# Supplementary Note: Mutational Analysis of a Nanobody Against *Bacillus* Cas2

An exposed phenylalanine, flanked by charged residues, was the most distinctive feature of the site examined here. It lay on the CRISPR-associated protein Cas2 from *Bacillus*, a member of the family that works with Cas1 when bacteria store fragments of invading DNA. The binder was a nanobody, a single antibody domain that usually grips its target through three loops, CDR1 to CDR3. Every structure and every binding effect described below was computed, not measured.

Target sequence: MSNLKMITYVLKKPERYYEDFIKAIKDYETCAKITEFTWFVSTSDSCIRIMDTLKKHIDFNDRLFITEISGVSAWQNIICKT

Starting binder sequence: QVQLAESGGGLVQAGGSLRLSCAASGRGFRVIKMGWFRQAPGKERDFVAGIRVKGGYTYYADSVKGRFTITRDNYKNTLYLQMDSLKPEDTAVYYCKGLYEPYRTGSAEDVWGQGTLVTVSS

Structure prediction before any mutation:
Amino acid sequence: MSNLKMITYVLKKPERYYEDFIKAIKDYETCAKITEFTWFVSTSDSCIRIMDTLKKHIDFNDRLFITEISGVSAWQNIICKT
Amino acid sequence: QVQLAESGGGLVQAGGSLRLSCAASGRGFRVIKMGWFRQAPGKERDFVAGIRVKGGYTYYADSVKGRFTITRDNYKNTLYLQMDSLKPEDTAVYYCKGLYEPYRTGSAEDVWGQGTLVTVSS
Repeated sequence: MSNLKMITYVLKKPERYYEDFIKAIKDYETCAKITEFTWFVSTSDSCIRIMDTLKKHIDFNDRLFITEISGVSAWQNIICKT
Repeated sequence: QVQLAESGGGLVQAGGSLRLSCAASGRGFRVIKMGWFRQAPGKERDFVAGIRVKGGYTYYADSVKGRFTITRDNYKNTLYLQMDSLKPEDTAVYYCKGLYEPYRTGSAEDVWGQGTLVTVSS
């Protein structure tokens, strides 16, 4: 039921190969980059639907993990909101 | 629906070569990417090689780089894996995988073939 989702990944190639992947994440109206490889998005889409949207833009050997977020968070030196 | 069928597996001596084929059938779908995976007994299914259809970009697992070559024939809708300098460690069931998107409304889907056995003897 949480609209807040975490998207985290390990991509094998240089960033220039993943412009469409990043655009697809940014196309969620509410998104925040947390670290170099982690975003939060707010969306009613399920984790599976987000996976189906994003997996088109990565290679079969790239890693992608998406989960619902609830509860308390803590952080240091996050990128966030730019 | 898209269906994938692998062929070309068999027994080969170490140092030999083998070419796998994966024929795709079905209408109304666009292929986004395709690849080969393999599974040795008691092990997880591991990535071998992939190709992004847009741009024709290929990529390989480190263990096969320089020995295996992935290609695709757009006219025949067929994916190939040329395997050279085969080693006993390459023994596995090889699976074809594709990500397909319907031209009409619908989500992209992963499709797997049935697998073809490759045995490399010493």

Residues were numbered sequentially along each chain. The phenylalanine was target F60, in a loop with I58, D59 and N61. Beside it, helices presented K55 and K56, with D52 and R49 nearby, while K13 and Y17 lay toward another edge. The site was therefore a greasy spot in a strongly charged setting.

In the starting model, binder K33, F37, F47, K97 and L99 all packed against F60. Around them, binder R52 formed a salt bridge with target D59, E101 with K56, and D110 with K55. Binder I32 and A108 rested on K56, and Y57 and Y59 covered the edge near K13 and N61. Each trial changed one or two binder residues in the best design so far, called the parent.

## Trial 1: K97F

The mutation K97F replaced a CDR3 lysine that packed against target F60 in the starting design. An aromatic ring took the place of a long, positively charged chain.

With K97F, the binder was predicted to hold the target much less firmly, and the starting design remained the parent. The model gave no trustworthy placement for F97, so the contacts could not explain the drop. Loss of the lysine's charge was one possible cause.

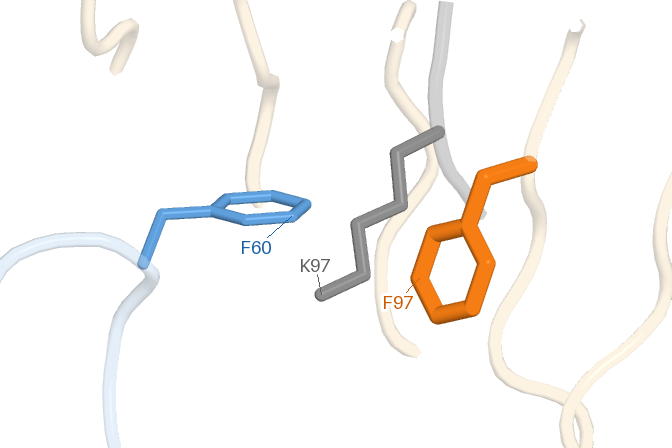
Binder K97F beside target F60, with the old side chain in gray, the new one in orange and the target residue in blue. The close-ups each come from a single predicted structure, whose polar contacts are dashed; the text follows the consensus of the predictions, so the two can differ.

## Trial 2: R52W

R52, in CDR2, formed a salt bridge with target D59. The mutation R52W exchanged this charged side chain for a large aromatic one.

R52W was predicted to leave binding about where it was, so the parent was kept. W52 packed on target K56, H57 and I58 and hydrogen-bonded to D59. Elsewhere, Y57 lost its packing on Y17 and A108 its packing on K56, while the backbones of G106 and A108 gained hydrogen bonds to K56 and D52. The new packing probably offset the lost charge pairing.

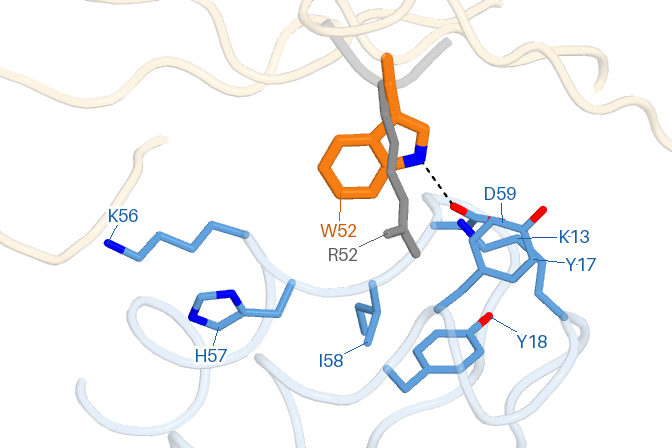
Binder R52W with target K13, Y17, Y18, K56, H57, I58 and D59.

## Trial 3: L99W and S107K

Two CDR3 mutations were made together. L99W enlarged a leucine that packed on target K55, K56 and F60, and S107K put a long, positive side chain where a serine had made only slight contact with D52.

The pair was evaluated for its effect on binding to the target, and the predicted call was strongly unfavorable. The parent stood. Neither new residue could be placed with confidence, so the contacts offered no explanation, and the trial could not divide the blame between them.

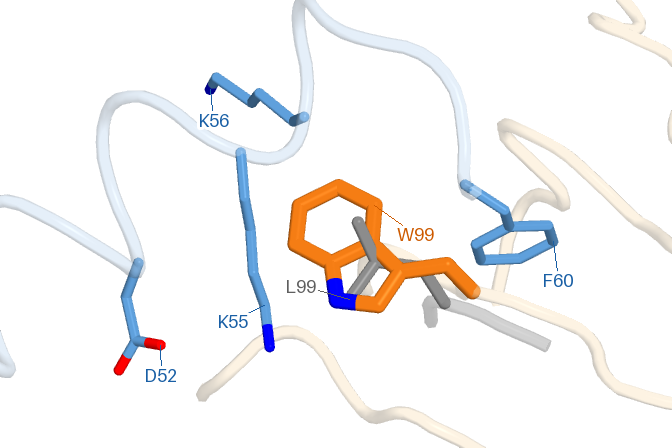
Binder L99W with target D52, K55, K56 and F60.

## Trial 4: Y59R and G98L

Y59, in CDR2, packed on target D59 and N61, and its side chain hydrogen-bonded to the backbone of F60. Y59R replaced it with a positively charged residue. G98L, in CDR3, added bulk at a glycine that only grazed F60.

Summed up in a word, the predicted effect of the pair was worse, and by a large margin; the parent was retained. Again the model had no reliable position for either new side chain. Arginine might have been expected to pair with target D59, but no such contact could be relied on, and the two mutations were not separated.

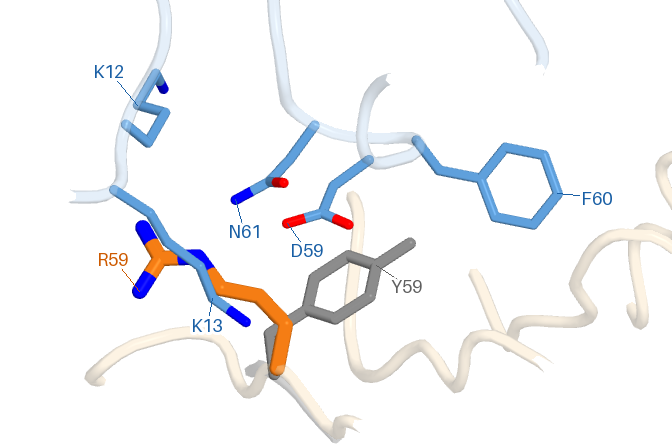
Binder Y59R with target K12, K13, D59, F60 and N61.

## Trial 5: G55N

G55 sat in CDR2 without a lasting contact to the target. The mutation G55N gave it a small polar side chain.

With G55N, the binder was predicted to hold the target about as firmly as before, and the parent did not change. N55 also found no lasting contact. The likely reason was simply that the side chain lay too far from the target to matter.

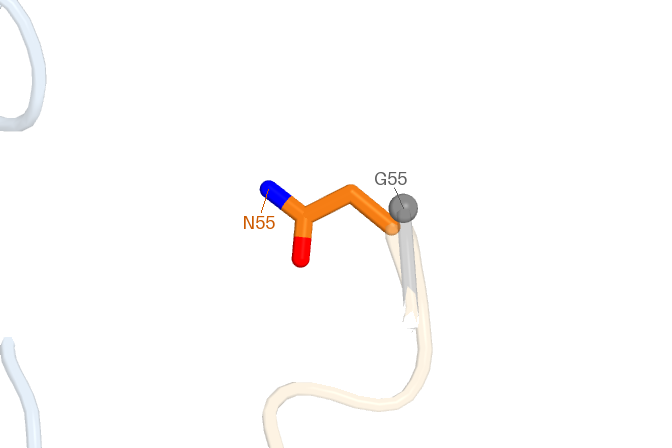
Binder G55N, with no target residue close enough to be drawn.

## Trial 6: T58I and A108V

T58, in CDR2, had no lasting target contact, and T58I made it more greasy. A108, in CDR3, packed on target K56, and A108V enlarged it modestly.

The pair was predicted to improve binding, and the design carrying both mutations became the new parent. V108 packed on D52, K55 and K56, a wider footprint than alanine's, whereas I58 only brushed K13. R52 gained packing on H57 and I58 and a side-chain hydrogen bond to the backbone of H57, while Y57 lost its packing on K13. Valine's extra nonpolar surface probably helped, but the trial did not isolate it from T58I.

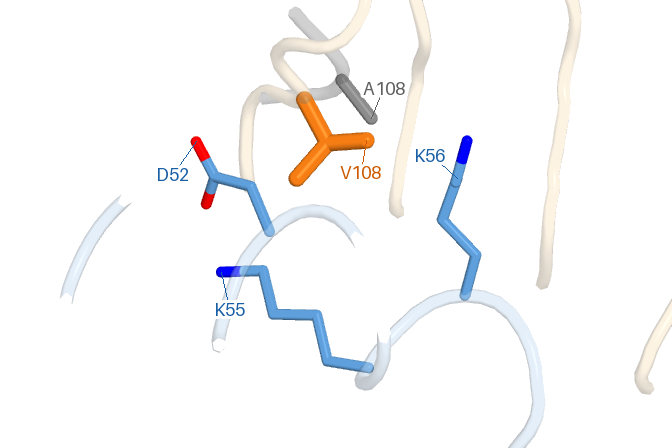
Binder A108V with target D52, K55 and K56.

## Trial 7: G106F

In the new parent, the backbone of CDR3 residue G106 hydrogen-bonded to target R49. The mutation G106F added a large aromatic side chain there.

G106F was evaluated for its effect on binding to the target, and the predicted call was neutral; the parent was kept. The backbone hydrogen bond was gone, and F106 touched R49 and D52 only lightly. A small loss and a small gain may have cancelled out.

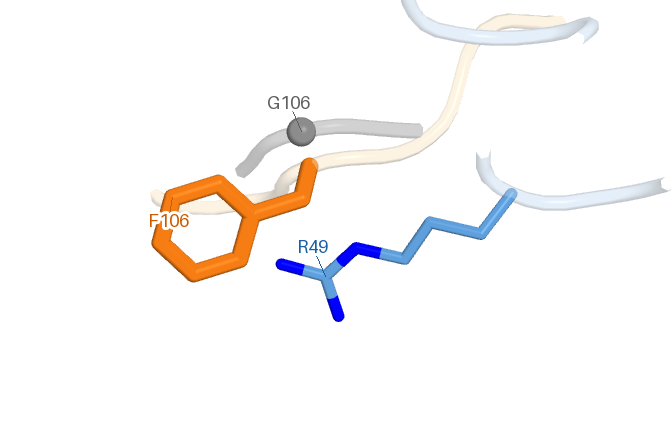
Binder G106F with target R49.

## Trial 8: K97V

K97 still packed against target F60 in the parent. The mutation K97V replaced it with a short, uncharged, branched side chain.

In a word, K97V was predicted to be worse, and the parent was unchanged. V97 still packed on F60, so the listed contact alone did not account for the result. Valine lacked both the length and the positive charge of lysine; the missing charge, a feature shared with K97F, may have contributed.

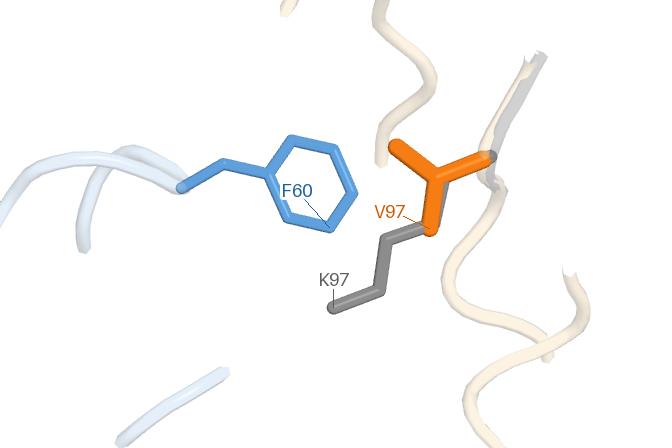
Binder K97V with target F60.

## Trial 9: G106L

The mutation G106L returned to the glycine whose backbone hydrogen-bonded to target R49, this time adding a greasy side chain without a ring.

With G106L, the binder was predicted to hold the target just about as firmly, so the parent stayed in place. L106 lost the backbone hydrogen bond and made light contact with R49 and D52, as F106 had. Both bulky residues seemed to sit at a tolerant edge where little was won or lost.

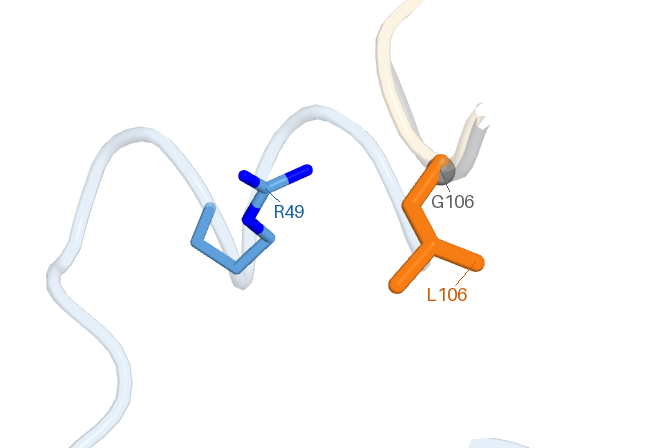
Binder G106L with target R49.

## Trial 10: Y59D

In the current parent, Y59 packed on target N61. The mutation Y59D replaced its aromatic ring with a short, negatively charged side chain.

Y59D was predicted to worsen binding, and it was not carried forward. D59 of the binder packed on target K13 and formed a salt bridge with it, but it also lay close to the target's own D59. Y57 gained packing on R16, and the backbone of I58 a hydrogen bond to R16. Repulsion between the two aspartates probably outweighed these gains.

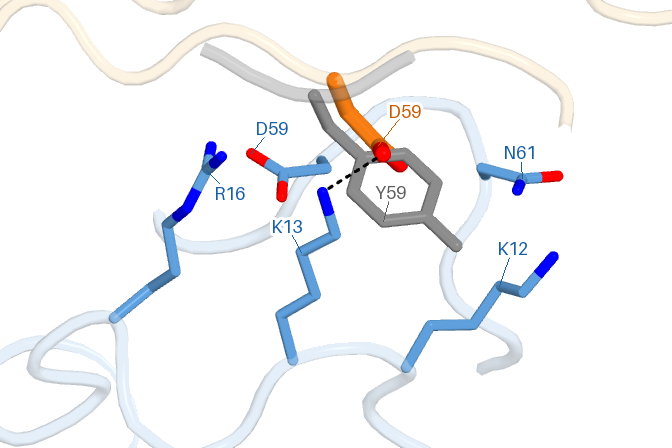
Binder Y59D with target K12, K13, R16, D59 and N61.

## Trial 11: I32W

I32, in CDR1, packed on target K56. The mutation I32W exchanged this aliphatic side chain for a much larger aromatic one.

I32W was evaluated for its effect on binding to the target, and the predicted call was favorable. The mutation was carried forward in a new parent. W32 packed on both K56 and H57. Its broad aromatic surface probably suited the lysine chain and the histidine ring better than isoleucine's smaller one.

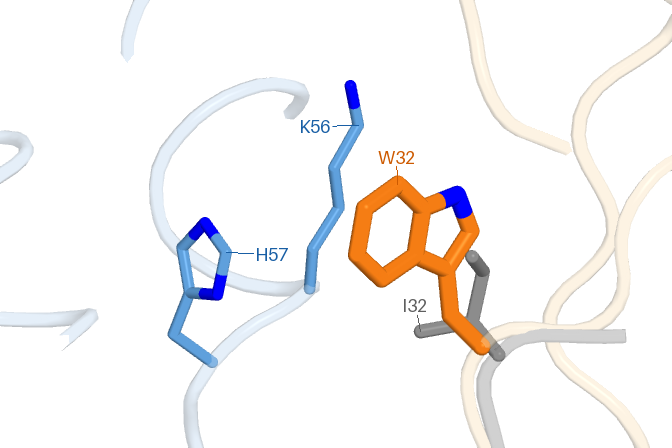
Binder I32W with target K56 and H57.

## Trial 12: M34T and Y59S

M34, in CDR1, lightly touched target F60, and M34T made it smaller and more polar. Y59 now packed on target K12, K13 and N61, and Y59S reduced it to a small hydroxyl-bearing side chain.

If one word had to serve for the pair, the prediction was better, and both mutations entered the new parent. T34 kept its light contact with F60. S59 hydrogen-bonded to target K13 and D59, and R52 gained packing on D59. A small, uncharged polar residue could engage both charged neighbors without repelling either, which may explain the gain, although M34T's share remained unknown.

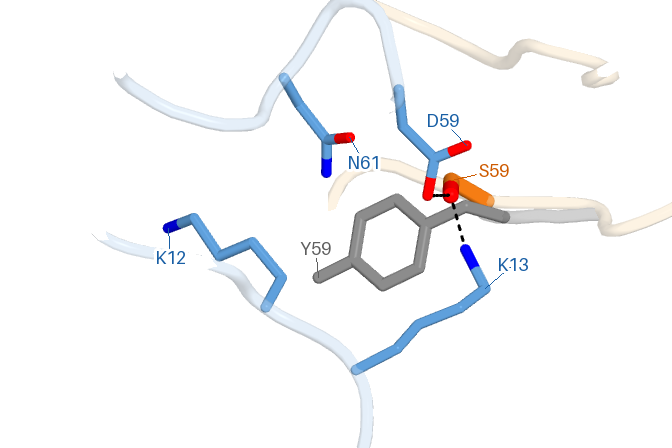
Binder Y59S with target K12, K13, D59 and N61.

## Trial 13: W32E and G98M

W32 packed on target K56 in the parent, and W32E replaced it with an acidic residue. G98M added a long, greasy side chain at the glycine grazing F60.

With W32E and G98M, the binder was predicted to hold the target less firmly, and the parent was retained. E32 still packed on K56 but formed no salt bridge, while M98 had no lasting contact. Loss of aromatic surface at position 32 was a plausible cause, but the two mutations were not tested apart.

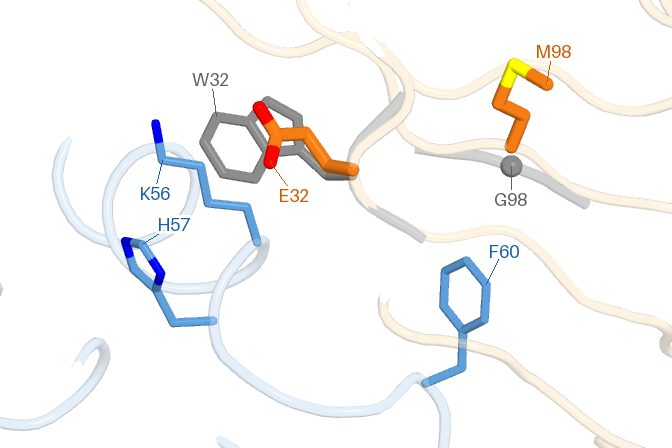
Binder W32E and G98M with target K56, H57 and F60.

## Trial 14: E101D and D110N

Two CDR3 acids were altered at once. E101 formed a salt bridge with target K56, and E101D shortened it. D110 formed one with K55, and D110N removed its charge.

The pair was predicted to worsen binding, and the parent was kept. D101 had no lasting target contact, N110 only grazed K55, and R52 lost its packing on H57. The loss of both salt bridges was the likely reason, though their separate contributions could not be assigned.

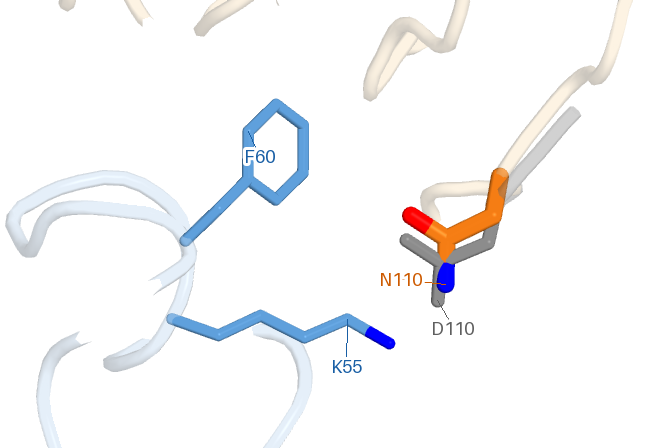
Binder D110N with target K55 and F60.

## Trial 15: K33Y and I58S

K33, in CDR1, packed on target F60, and its side chain hydrogen-bonded to the backbone of K55 and I58. K33Y put an aromatic ring there. In CDR2, I58S replaced a greasy residue whose backbone hydrogen-bonded to K13.

The pair was evaluated for its effect on binding to the target, and the predicted call was strongly unfavorable, so the parent stood. Y33 packed on I58, D59 and F60 but made neither of lysine's hydrogen bonds. S58 kept its backbone bond to K13. The missing hydrogen bonds at position 33 were a likely cause, with I58S a possible contributor.

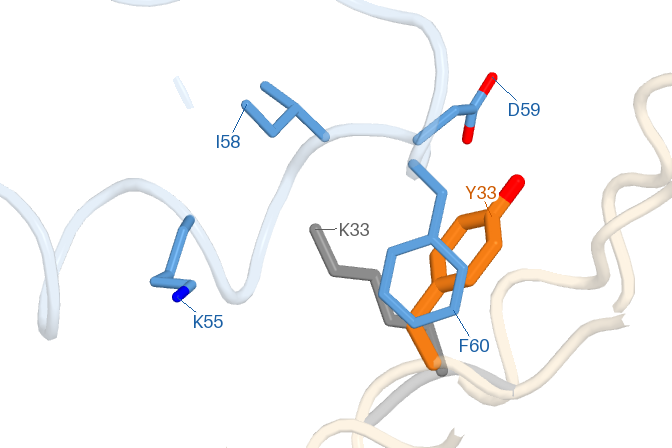
Binder K33Y with target K55, I58, D59 and F60.

## Trial 16: L99D

L99 packed on target K55 in the parent. The mutation L99D replaced this greasy CDR3 residue with a shorter, negatively charged one.

In a word, L99D was predicted to be worse, and the parent remained. D99 packed on F60 but formed no salt bridge with the nearby lysines. K33 gained packing on I58 and D59 yet lost its hydrogen bond to the backbone of I58, and the backbone of T105 gained one to R49. A charged group against a phenylalanine was probably a poor exchange for leucine.

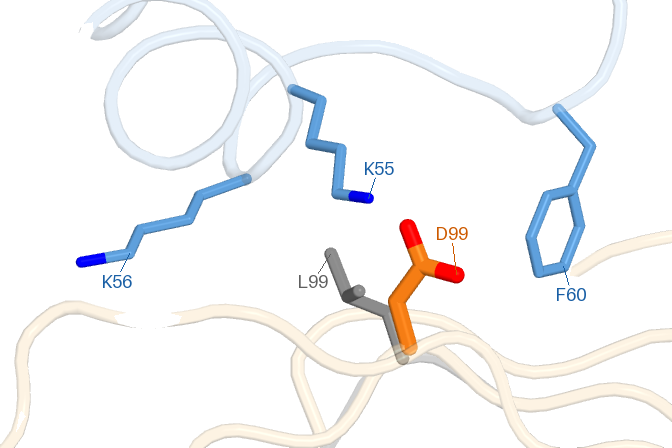
Binder L99D with target K55, K56 and F60.

## Trial 17: K33F

The mutation K33F changed only the CDR1 lysine that packed on target F60 and hydrogen-bonded to the backbone of K55 and I58. Phenylalanine offered an aromatic ring with no hydrogen-bonding group.

With K33F, the binder was predicted to hold the target far less firmly, and the parent was not replaced. F33 still packed on F60, but both hydrogen bonds were lost. R52 no longer packed on D59, though it also no longer sat close to the like-charged K13. Packing on F60 apparently could not replace lysine's polar contacts.

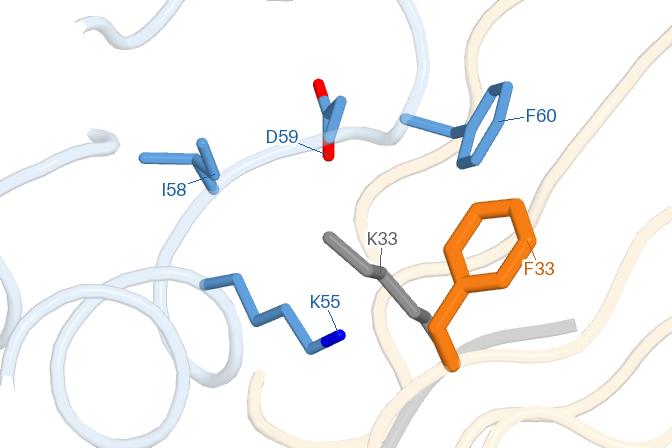
Binder K33F with target K55, I58, D59 and F60.

## Overall best design

The best design was the parent established in trial 12. It carried I32W, M34T, T58I, Y59S and A108V, and was predicted to bind far better than the starting design.

Final binder sequence: QVQLAESGGGLVQAGGSLRLSCAASGRGFRVWKTGWFRQAPGKERDFVAGIRVKGGYISYADSVKGRFTITRDNYKNTLYLQMDSLKPEDTAVYYCKGLYEPYRTGSVEDVWGQGTLVTVSS

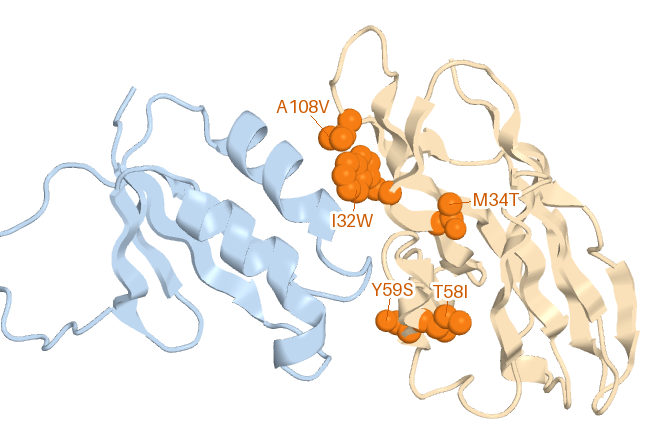
The whole final complex, with the target in pale blue, the binder in pale orange and the side chains that differ from the start as orange spheres.

## What this target wants from a binder

The predictions favored a binder that covered F60 while answering the charges around it. At position 33, they favored lysine, which combined packing on F60 with hydrogen bonds to the target backbone; phenylalanine alone was heavily penalized, as was tyrosine when paired with I58S. Lysine was also preferred at 97, over both phenylalanine and valine. Leucine was the best residue tried at 99, where aspartate was worse and tryptophan failed alongside S107K.

Near K56 and H57, a broad aromatic residue at 32 was favored over isoleucine. Acids at 101 and 110 appeared to suit K56 and K55, although they were weakened only together. Valine at 108 looked promising beside the same lysines, but it arrived with T58I.

Position 59 lay between K13 and D59 of the target. Serine was part of a favorable pair there, whereas aspartate alone was unfavorable and arginine failed alongside G98L. A small, uncharged polar residue therefore seemed the safest choice.

Some positions offered little leverage. Tryptophan roughly matched arginine at 52, and the mutations tried at 55 and 106 changed almost nothing. The main things to avoid were an acid close to D59, loss of lysine at 33 or 97, and a charge in place of leucine at 99. Bulk at 98 also deserved caution, though it was tried only in unfavorable pairs.